Designing a nanobody against a bacterial potassium channel

The surface this nanobody covers takes in a short stretch of helix, the loops at either end of it and neighbouring strands, with hydrophobic side chains set among polar and charged ones. It belongs to a voltage-gated potassium channel from Bacillaceae, and the sequence used may be just one domain. Nothing here was measured: the structures are computed, and every statement about binding is a prediction drawn from them.

Target sequence: MNYTNQDHIIIIGWNKKSESAINELLKSNQKVEVVLIDTLERSPVDVSNERVHYIQGSPTEKETLYKANINKAKSVIVFSDDTIPDSSLRDAKTLNVAIVV

Starting nanobody: EVQLVESGGGTVQPGGSLRLSCEVSGTLHRITMLGWDRQAPGKQRELVATILIGDVLIYADSVKGRFAISRDKDKNTVYLEMNNLKPEDTAVYYCDVQDYNPRTDRATDSWGQGTQVTVSS

The predicted pose of the binder on its target:
């Protein structure tokens, strides 16, 4: 399913960190929409919330990014290593990841 | 019009290293993806590494920990450092850019001619 709005925040990767980040984004800005990308077959987020959307796919496939309308996104935040908790953000795998809130 | 010129390919032995460069020129509005794809003979073109908006880096699983993408915004150049090269990395490597023009609401995907990387003994 393609996302067609703009100025949204794309979140790549579902875990406890991205769940918390989504909740904080929605609280801090009543107009923001969030598009979550993960490979899970079923949406891990409550899609009854009209400001939260789910795109199933790999972020290494350009089509997944196009379905999330990356061209019109405000920003992208990656939590793509689902084996890395918050306390391990200093590890080499996470040095290229930035959380923008 | 956007032009991309790749360089730095060549033949190396397994375990070797190469650094690819891509000089990007022309009219750009809002770059949403800038990076590298590759295509091996008889295989589909695949993403290797790309820089997304906000300087977010995405790597294919097959290259994580061995390849590093970077960009010099002053020189409009993107690089791919390739370490611990394997025969399965043999391919033509293409630099590509996706540019979005918000005035016309139009996206353009451009790529260069490619540079050959061959990993063999």
């Amino acid at each position: 399913m393609n996302y067609t709005n703009q100025d949204h925040i794309i979140i790549i990767g579902w875990n406890k960190k991205s769940e918390s980040a989504i909740n904080e984004l929605l609280k801090s800005n009543q107009k923001v929409e969030v598009v979550l990308i993960d490979t899970l077959e079923r949406s891990p987020v409550d899609v009854s919330n009209e400001r939260v959307h789910y795109i199933q796919g790999s972020p290494t496939e350009k089509e997944t990014l196009y379905k999330a309308n990356i061209n019109k996104a405000k920003s992208v935040i990656v939590f793509s290593d689902d084996t890395i908790p918050d306390s391990s953000l200093r590890d080499a795998k996470t040095l290229n990841v930035a959380i923008v809130v | 019009e956007v032009q991309l010129v790749e360089s730095g390919g060549g033949t190396v032995q397994p375990g070797g290293s190469l650094r690819l460069s891509c000089e990007v020129s022309g009219t750009l509005h809002r770059i949403t993806m800038l990076g590298w794809d590759r295509q091996a003979p008889g295989k589909q073109r695949e993403l290797v590494a790309t820089i997304l908006i906000g300087d977010v880096l995405i790597y294919a699983d097959s290259v994580k920990g061995r390849f590093a993408i970077s960009r010099d915004k002053d020189k409009n150049t993107v690089y791919l450092e390739m370490n611990n090269l394997k025969p399965e990395d043999t391919a033509v490597y293409y630099c590509d850019v996706q540019d979005y023009n918000p005035r016309t609401d139009r996206a353009t995907d451009s790529w260069g001619q490619g540079t050959q990387v061959t990993v063999s003994s």

Residues are numbered sequentially along each chain, not by an antibody scheme. Every substitution is in the nanobody, and each trial is compared with the current lead, the best design so far, beginning with the starting sequence.

Trial 1. Met33 in CDR1 rests against target Lys62, Leu65 and Tyr66, while Leu57 in CDR2 makes no steady contact. Is predicted binding diminished in the Met33→Ala, Leu57→Lys variant?

Result: Yes, greatly, and the starting design remains the lead. No reliable bound arrangement emerges. Alanine probably leaves a gap against the target helix, though the new lysine may share the blame.

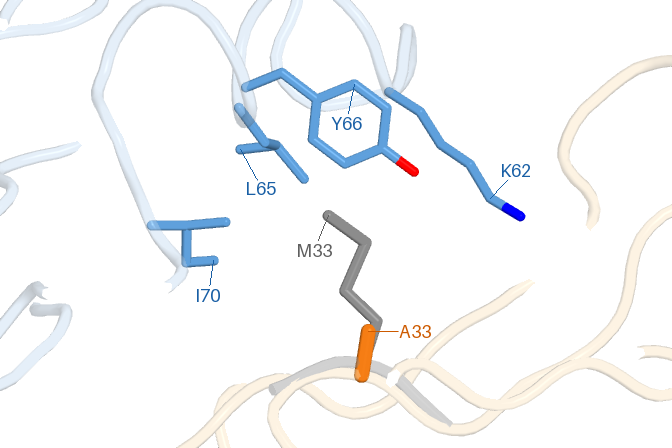
Met33→Ala overlaid on the earlier pose near target Lys62, Leu65 and Tyr66, with the old side chain gray, the new one orange and target residues blue. In every panel, a dashed line is a polar contact in that particular model; the discussion ignores those that don't recur across predictions.

Trial 2. Ile53 in CDR2 lies against target Ala73, Ser75 and Val76, and Asp109 in CDR3 only grazes target Tyr66. Do Ile53→Leu and Asp109→Glu bring about stronger predicted binding than that of the current lead?

Result: Yes, stronger binding is predicted, and both are carried forward. Leu53 keeps the contacts with Ser75 and Val76 but leaves Ala73, while Glu109 forms a salt bridge with target Lys62. Glutamate's extra carbon plausibly supplies the reach, but either substitution could account for the gain.

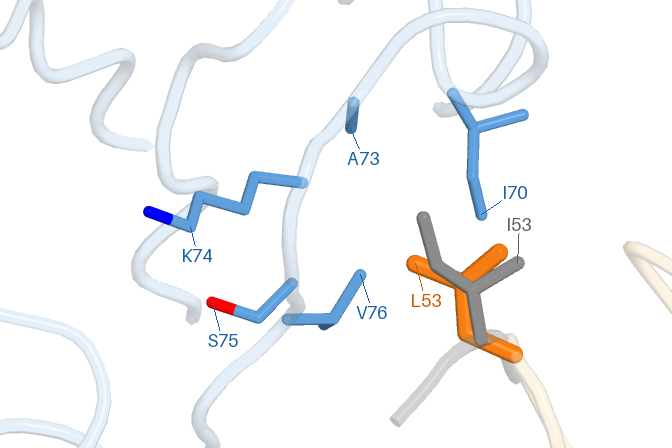
Ile53→Leu beside target Ala73, Ser75 and Val76.

Trial 3. Gln98 in CDR3 hydrogen-bonds to target Tyr66 and Asn71 and leans on the tyrosine. Does the Gln98→Arg variant hold on to the target more tightly in the model?

Result: Seemingly not; its predicted grip stays similar, and the lead is unchanged. Arginine reproduces glutamine's contacts, and nanobody Leu53 now touches target Ala73. Both long, polar side chains appear able to do this job.

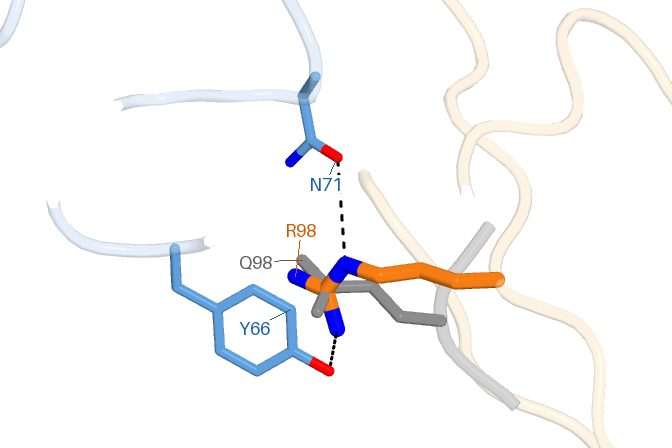
Gln98→Arg with target Tyr66 and Asn71.

Trial 4. In CDR2, Ile58 sits against target Thr60, which Tyr59 merely brushes. Is computed binding diminished in the Ile58→Pro, Tyr59→Phe variant?

Result: Yes, severely, so neither is kept. The model cannot place this nanobody with confidence. Proline lacks a backbone NH and may disturb the nanobody's strand here, but its effect cannot be separated from the loss of the tyrosine hydroxyl.

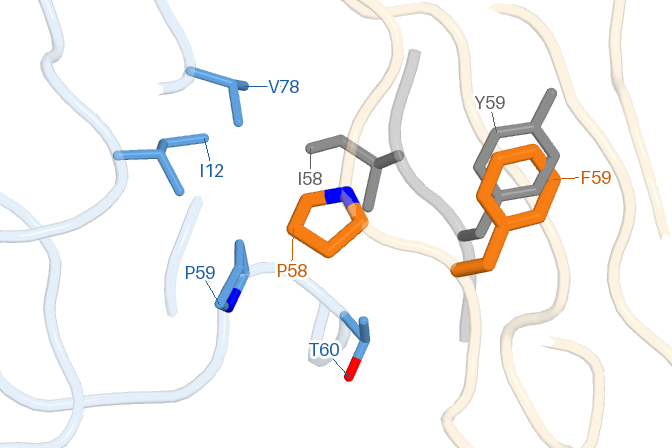
Ile58→Pro and Tyr59→Phe overlaid on the earlier pose near target Pro59 and Thr60.

Trial 5. Leu53 contacts target Ser75 and Val76, and Ile58 contacts target Thr60. Do Leu53→Ile, a return to the starting residue, and Ile58→Phe bring about stronger predicted binding?

Result: No, predicted binding weakens, and the lead stands. Ile53 moves to target Ile70 and Ala73, while Phe58 spreads over target Pro59, Thr60 and Val78. Nanobody Leu52 trades target Leu65 and Ile70 for Val76, which nanobody Val56 gives up. This reshuffling of CDR2 may cost more than the larger ring adds.

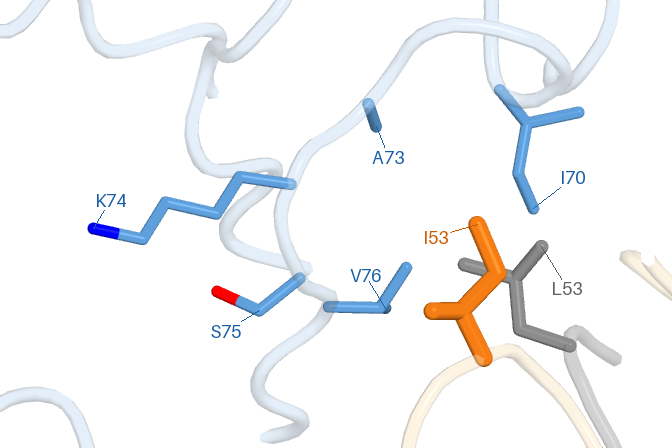
Leu53→Ile near target Ile70, Ala73, Ser75 and Val76.

Trial 6. Thr32 in CDR1 touches target Asn71 and hydrogen-bonds to it. Does the Thr32→Val variant hold on more tightly in the model?

Result: Seemingly yes, and it becomes the current lead. Val32 loses the hydrogen bond, stays against Asn71 and adds contact with target Ile70. Valine has nearly threonine's shape, with a methyl in place of the hydroxyl, so hydrophobic contact is probably worth more here than the polar bond.

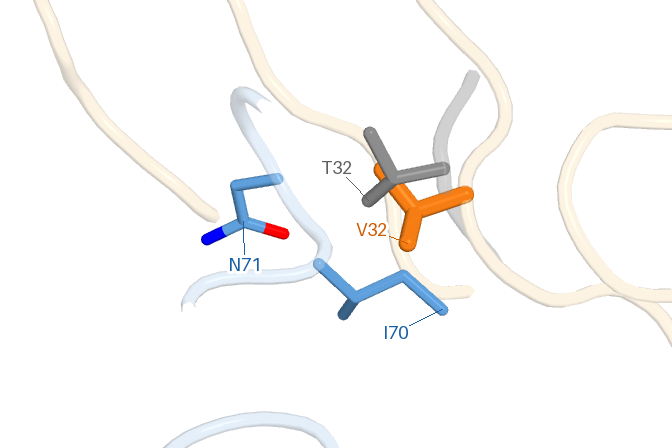
Thr32→Val beside target Ile70 and Asn71.

Trial 7. Leu52 in CDR2 nestles against target Leu65 and Ile70. Is predicted binding diminished in the Leu52→Met variant?

Result: Yes, diminished, and leucine stays. Met52 keeps both contacts and also reaches target Val76, but the nanobody shifts. Its Met33 loses touch with target Lys62, and its Ile58 with target Thr60. The longer, unbranched chain seems to fit only at the expense of neighbouring contacts.

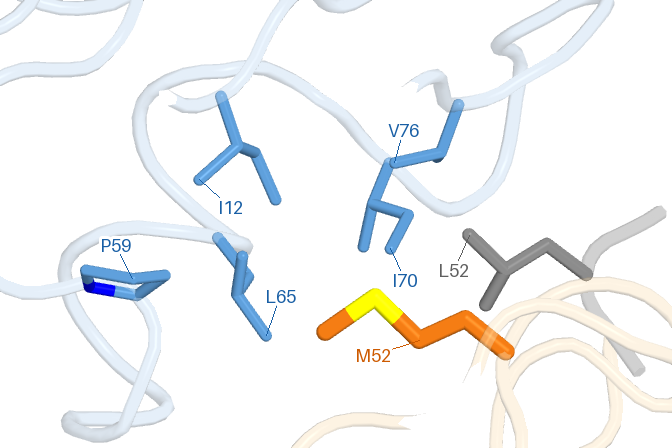
Leu52→Met among target Leu65, Ile70 and Val76.

Trial 8. Leu52 lies on target Leu65 and Ile70, and Tyr59 hardly reaches target Thr60. Do Leu52→Asp and Tyr59→Phe bring about stronger predicted binding than that of the current lead?

Result: No, predicted binding weakens sharply, with no dependable complex, and both are dropped. Burying a carboxylate among hydrophobic side chains is likely to be costly. However, Tyr59→Phe was also part of trial 4 and cannot be ruled out.

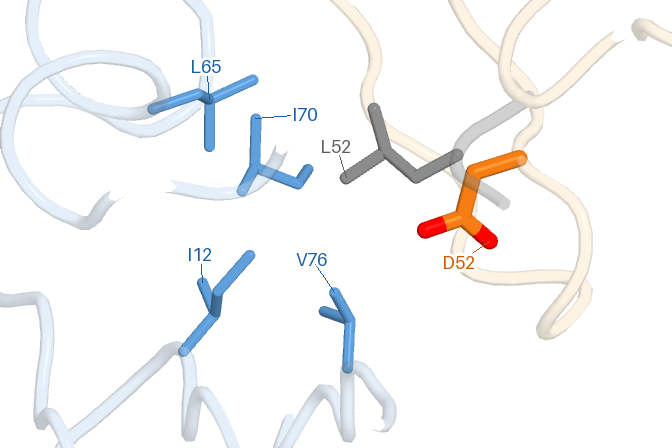
Leu52→Asp overlaid on the earlier pose near target Leu65, Ile70 and Val76.

Trial 9. Arg30 in CDR1 hydrogen-bonds to the target backbone at Asn71 and Ala73, and Tyr100 in CDR3 lies along target Asn71 and Lys72. Does the Arg30→Phe, Tyr100→Trp variant hold on more tightly in the model?

Result: Seemingly not; its predicted grip loosens greatly, and the lead stands. No convincing placement is found. Phenylalanine cannot make arginine's hydrogen bonds, and tryptophan may be too bulky; this pair does not show which matters more.

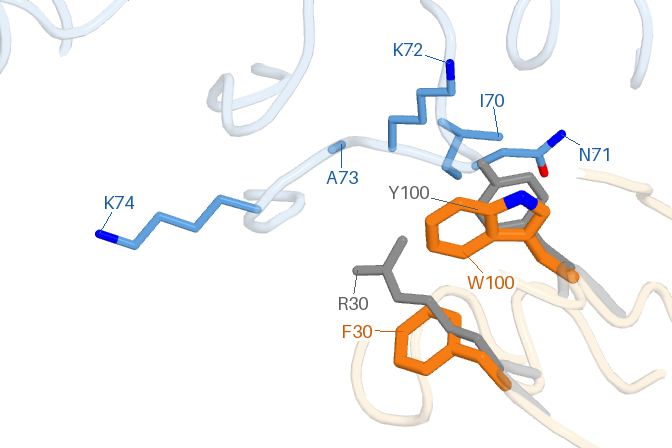
Arg30→Phe and Tyr100→Trp overlaid on the earlier pose near target Asn71, Lys72 and Ala73.

Trial 10. Leu52 meets target Leu65 and Ile70, while Leu53 meets target Ser75 and Val76. Is computed binding diminished in the Leu52→Phe, Leu53→Thr variant?

Result: Yes, heavily, and both leucines stay. The model settles on no trustworthy complex. A rigid ring may crowd position 52, and the smaller, more polar threonine may cover too little of the target strand.

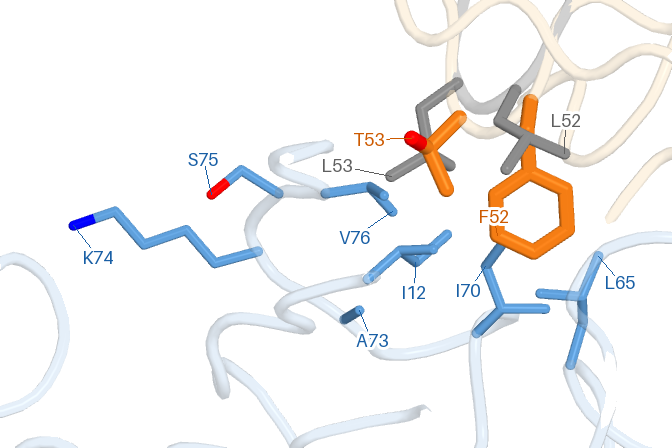
Leu52→Phe and Leu53→Thr overlaid on the earlier pose near target Leu65, Ile70, Ser75 and Val76.

Trial 11. Ile58 rests on target Thr60. Does Ile58→Arg bring about stronger predicted binding?

Result: No, predicted binding weakens greatly, and isoleucine is retained. The nanobody adopts a different pose, with Arg58 against target Lys72 and hydrogen-bonded to the backbone of target Ala73. A long, charged side chain probably suits the original, largely nonpolar spot poorly.

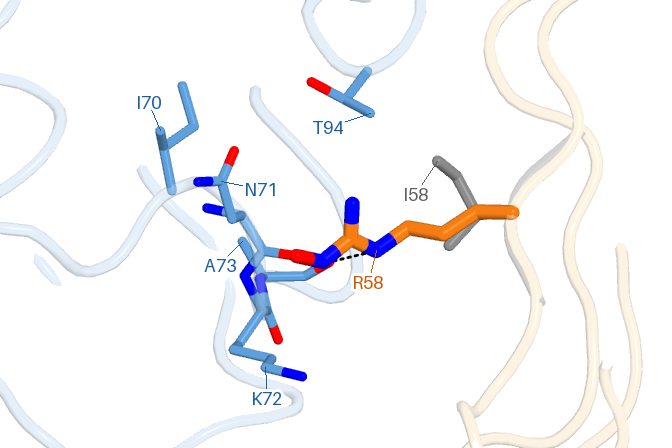
Ile58→Arg near target Lys72 and Ala73, with the old binder overlaid on the new pose.

Trial 12. Leu57 has no steady target contact, and in the current lead Gln98 touches and hydrogen-bonds to target Tyr66. Does the Leu57→Pro, Gln98→Arg variant hold on more tightly in the model?

Result: Seemingly yes, and both substitutions enter the current lead. Arg98 keeps the Tyr66 contacts and adds a hydrogen bond to target Asn71, while Pro57 still has no steady partner. Nanobody Leu53 gains target Ile70 and nanobody Glu109 hydrogen-bonds to Tyr66, though Ile58 leaves target Thr60. Gln98→Arg alone made little difference in trial 3, so proline may help by shaping CDR2. That earlier lead lacked Val32, however, which leaves the credit uncertain.

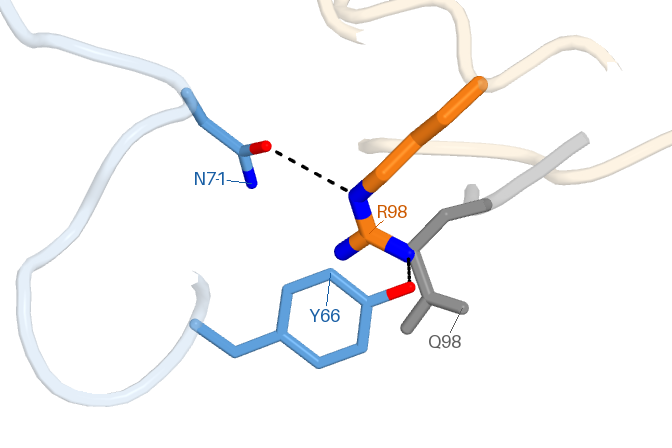
Gln98→Arg next to target Tyr66 and Asn71.

Trial 13. Met33 now contacts target Lys62 and Leu65, and Leu53 contacts target Ile70, Ser75 and Val76. Is predicted binding diminished in the Met33→Leu, Leu53→Phe variant?

Result: Yes, by a wide margin, and neither is kept. Leu33 touches Lys62 but misses Leu65, while Phe53 keeps leucine's partners and adds target Ala73. Lost reach at position 33 or crowding at 53 could contribute, but the contacts alone do not explain so large a drop.

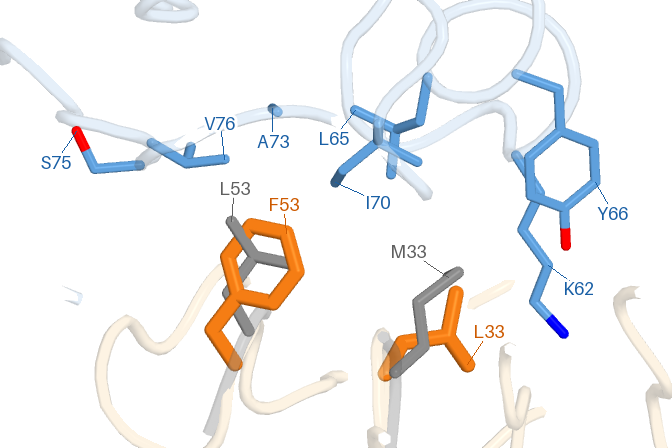
Met33→Leu and Leu53→Phe with target Lys62, Leu65, Ile70, Ala73, Ser75 and Val76.

Trial 14. Tyr100 lies along target Asn71 and Lys72. Does Tyr100→Glu bring about stronger predicted binding than that of the current lead?

Result: No, predicted binding weakens, so tyrosine stays. Glu100 touches both residues and even forms a salt bridge with Lys72. That lysine already pairs with nanobody Asp105, and another charge probably cannot replace the broad face of the ring.

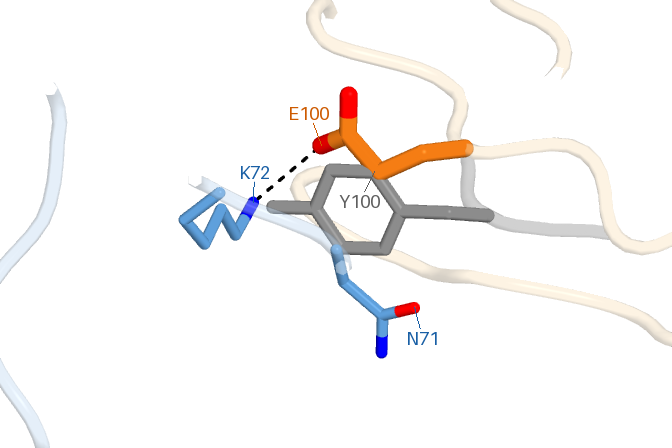
Tyr100→Glu beside target Asn71 and Lys72.

Trial 15. Arg30 donates hydrogen bonds to the target backbone at Asn71 and Ala73. Does the Arg30→Leu variant hold on more tightly in the model?

Result: Seemingly not; its predicted grip loosens drastically, and the lead stands. No reliable complex is obtained. This single substitution agrees with trial 9 and suggests that arginine anchors the nanobody to the loop's carbonyl groups, which a hydrocarbon side chain cannot do.

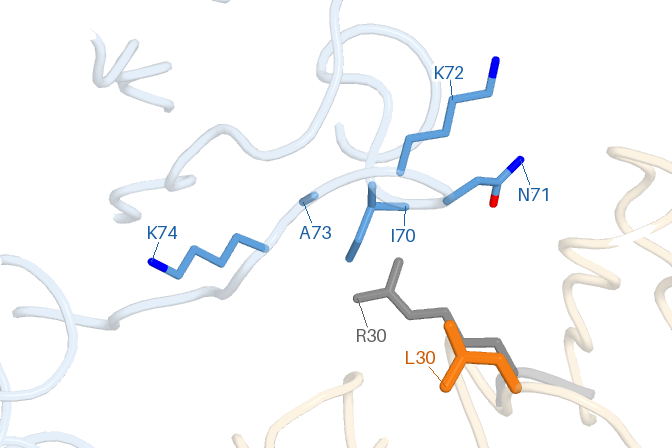
Arg30→Leu overlaid on the earlier pose near target Asn71, Lys72 and Ala73.

Trial 16. Arg98 leans on target Tyr66 and hydrogen-bonds to it and to target Asn71, while Arg106, also in CDR3, has no steady contact. Is computed binding diminished in the Arg98→Phe, Arg106→Asp variant?

Result: Yes, diminished, and both arginines stay. Phe98 still touches Tyr66 but makes neither hydrogen bond, and the bond from nanobody Glu109 to Tyr66 also disappears. Asp106 finds no steady partner. The lost polar network is the likelier cause, although the charge reversal may contribute.

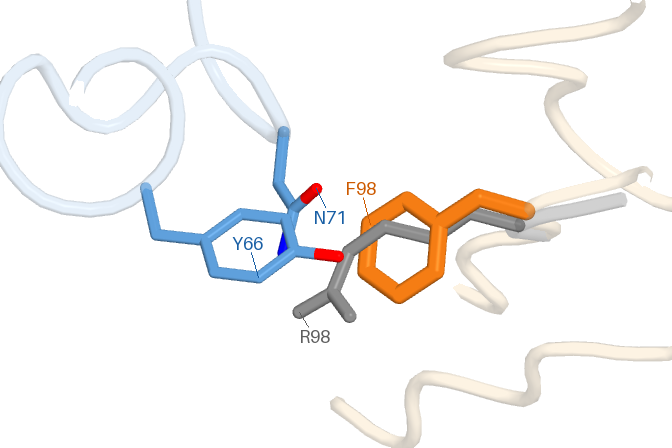
Arg98→Phe with target Tyr66 and Asn71.

Trial 17. The ring of Tyr100 covers target Asn71 and Lys72. Does Tyr100→Asn bring about stronger predicted binding?

Result: No, predicted binding weakens, and the lead is unchanged. Asn100 hydrogen-bonds to the backbone of Asn71 but gives up the packing against both residues. As with glutamate, a new polar bond seems to be worth less than the ring.

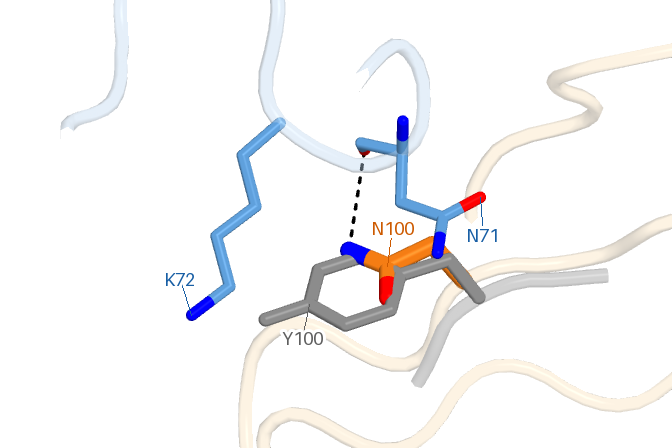
Tyr100→Asn near target Asn71 and Lys72.

Trial 18. Ala107 in CDR3 only skims target Asn71. Does the Ala107→Tyr variant hold on more tightly in the model?

Result: Seemingly not; its predicted grip loosens, and alanine stays. Tyr107 makes fuller contact with Asn71, so the contacts do not explain the decline. The bulky ring may unsettle the CDR3 loop.

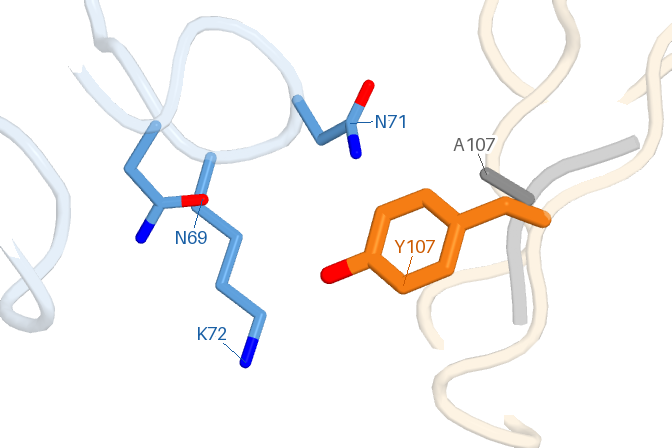
Ala107→Tyr near target Asn69, Asn71 and Lys72.

The best design overall is the lead from trial 12, carrying Thr32→Val, Ile53→Leu, Leu57→Pro, Gln98→Arg and Asp109→Glu. Its interface is modelled with confidence, and it is predicted to bind far better than the starting nanobody.

Final nanobody: EVQLVESGGGTVQPGGSLRLSCEVSGTLHRIVMLGWDRQAPGKQRELVATILLGDVPIYADSVKGRFAISRDKDKNTVYLEMNNLKPEDTAVYYCDVRDYNPRTDRATESWGQGTQVTVSS

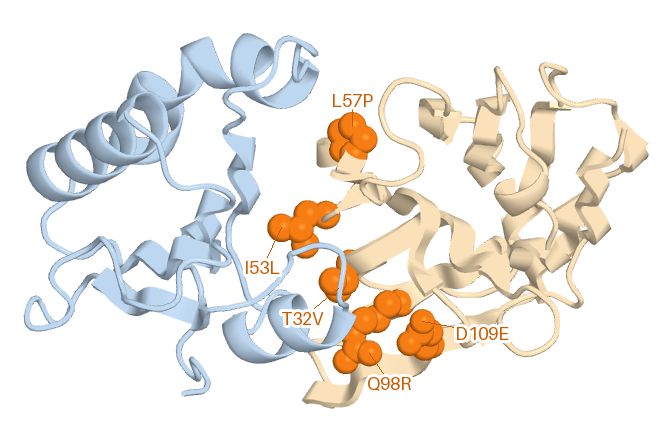
The whole final complex, with the target pale blue, the nanobody pale orange and side chains that differ from the start as orange spheres.

What does this target want from a binder? Over target Leu65, Ile70, Val76 and Val78, the predictions favor hydrophobic side chains of moderate size: nanobody Val32, Met33, Leu52, Leu53 and Val56. Target Lys62 is met by nanobody Asp37, Asp96 and Glu109, with framework Leu47 alongside, and target Lys72 by Asp105; of these, only position 109 was varied. Along the target loop from Asn71 to Ala73, the predictions favor arginine at nanobody position 30 to bond to the backbone and tyrosine at 100 to lie against the side chains. Position 98 does best with a long hydrogen-bonding side chain facing target Tyr66 and Asn71.

The predictions argue against a hydrophobic replacement for nanobody Arg30, smaller polar residues at 100, methionine at 52, arginine at 58 and tyrosine at 107. The paired trials add weaker warnings against shortening Met33, putting charge or a ring at 52, and placing proline at 58. An added contact often comes with weaker predicted binding, so the predictions favor side chains that fit without displacing their neighbours.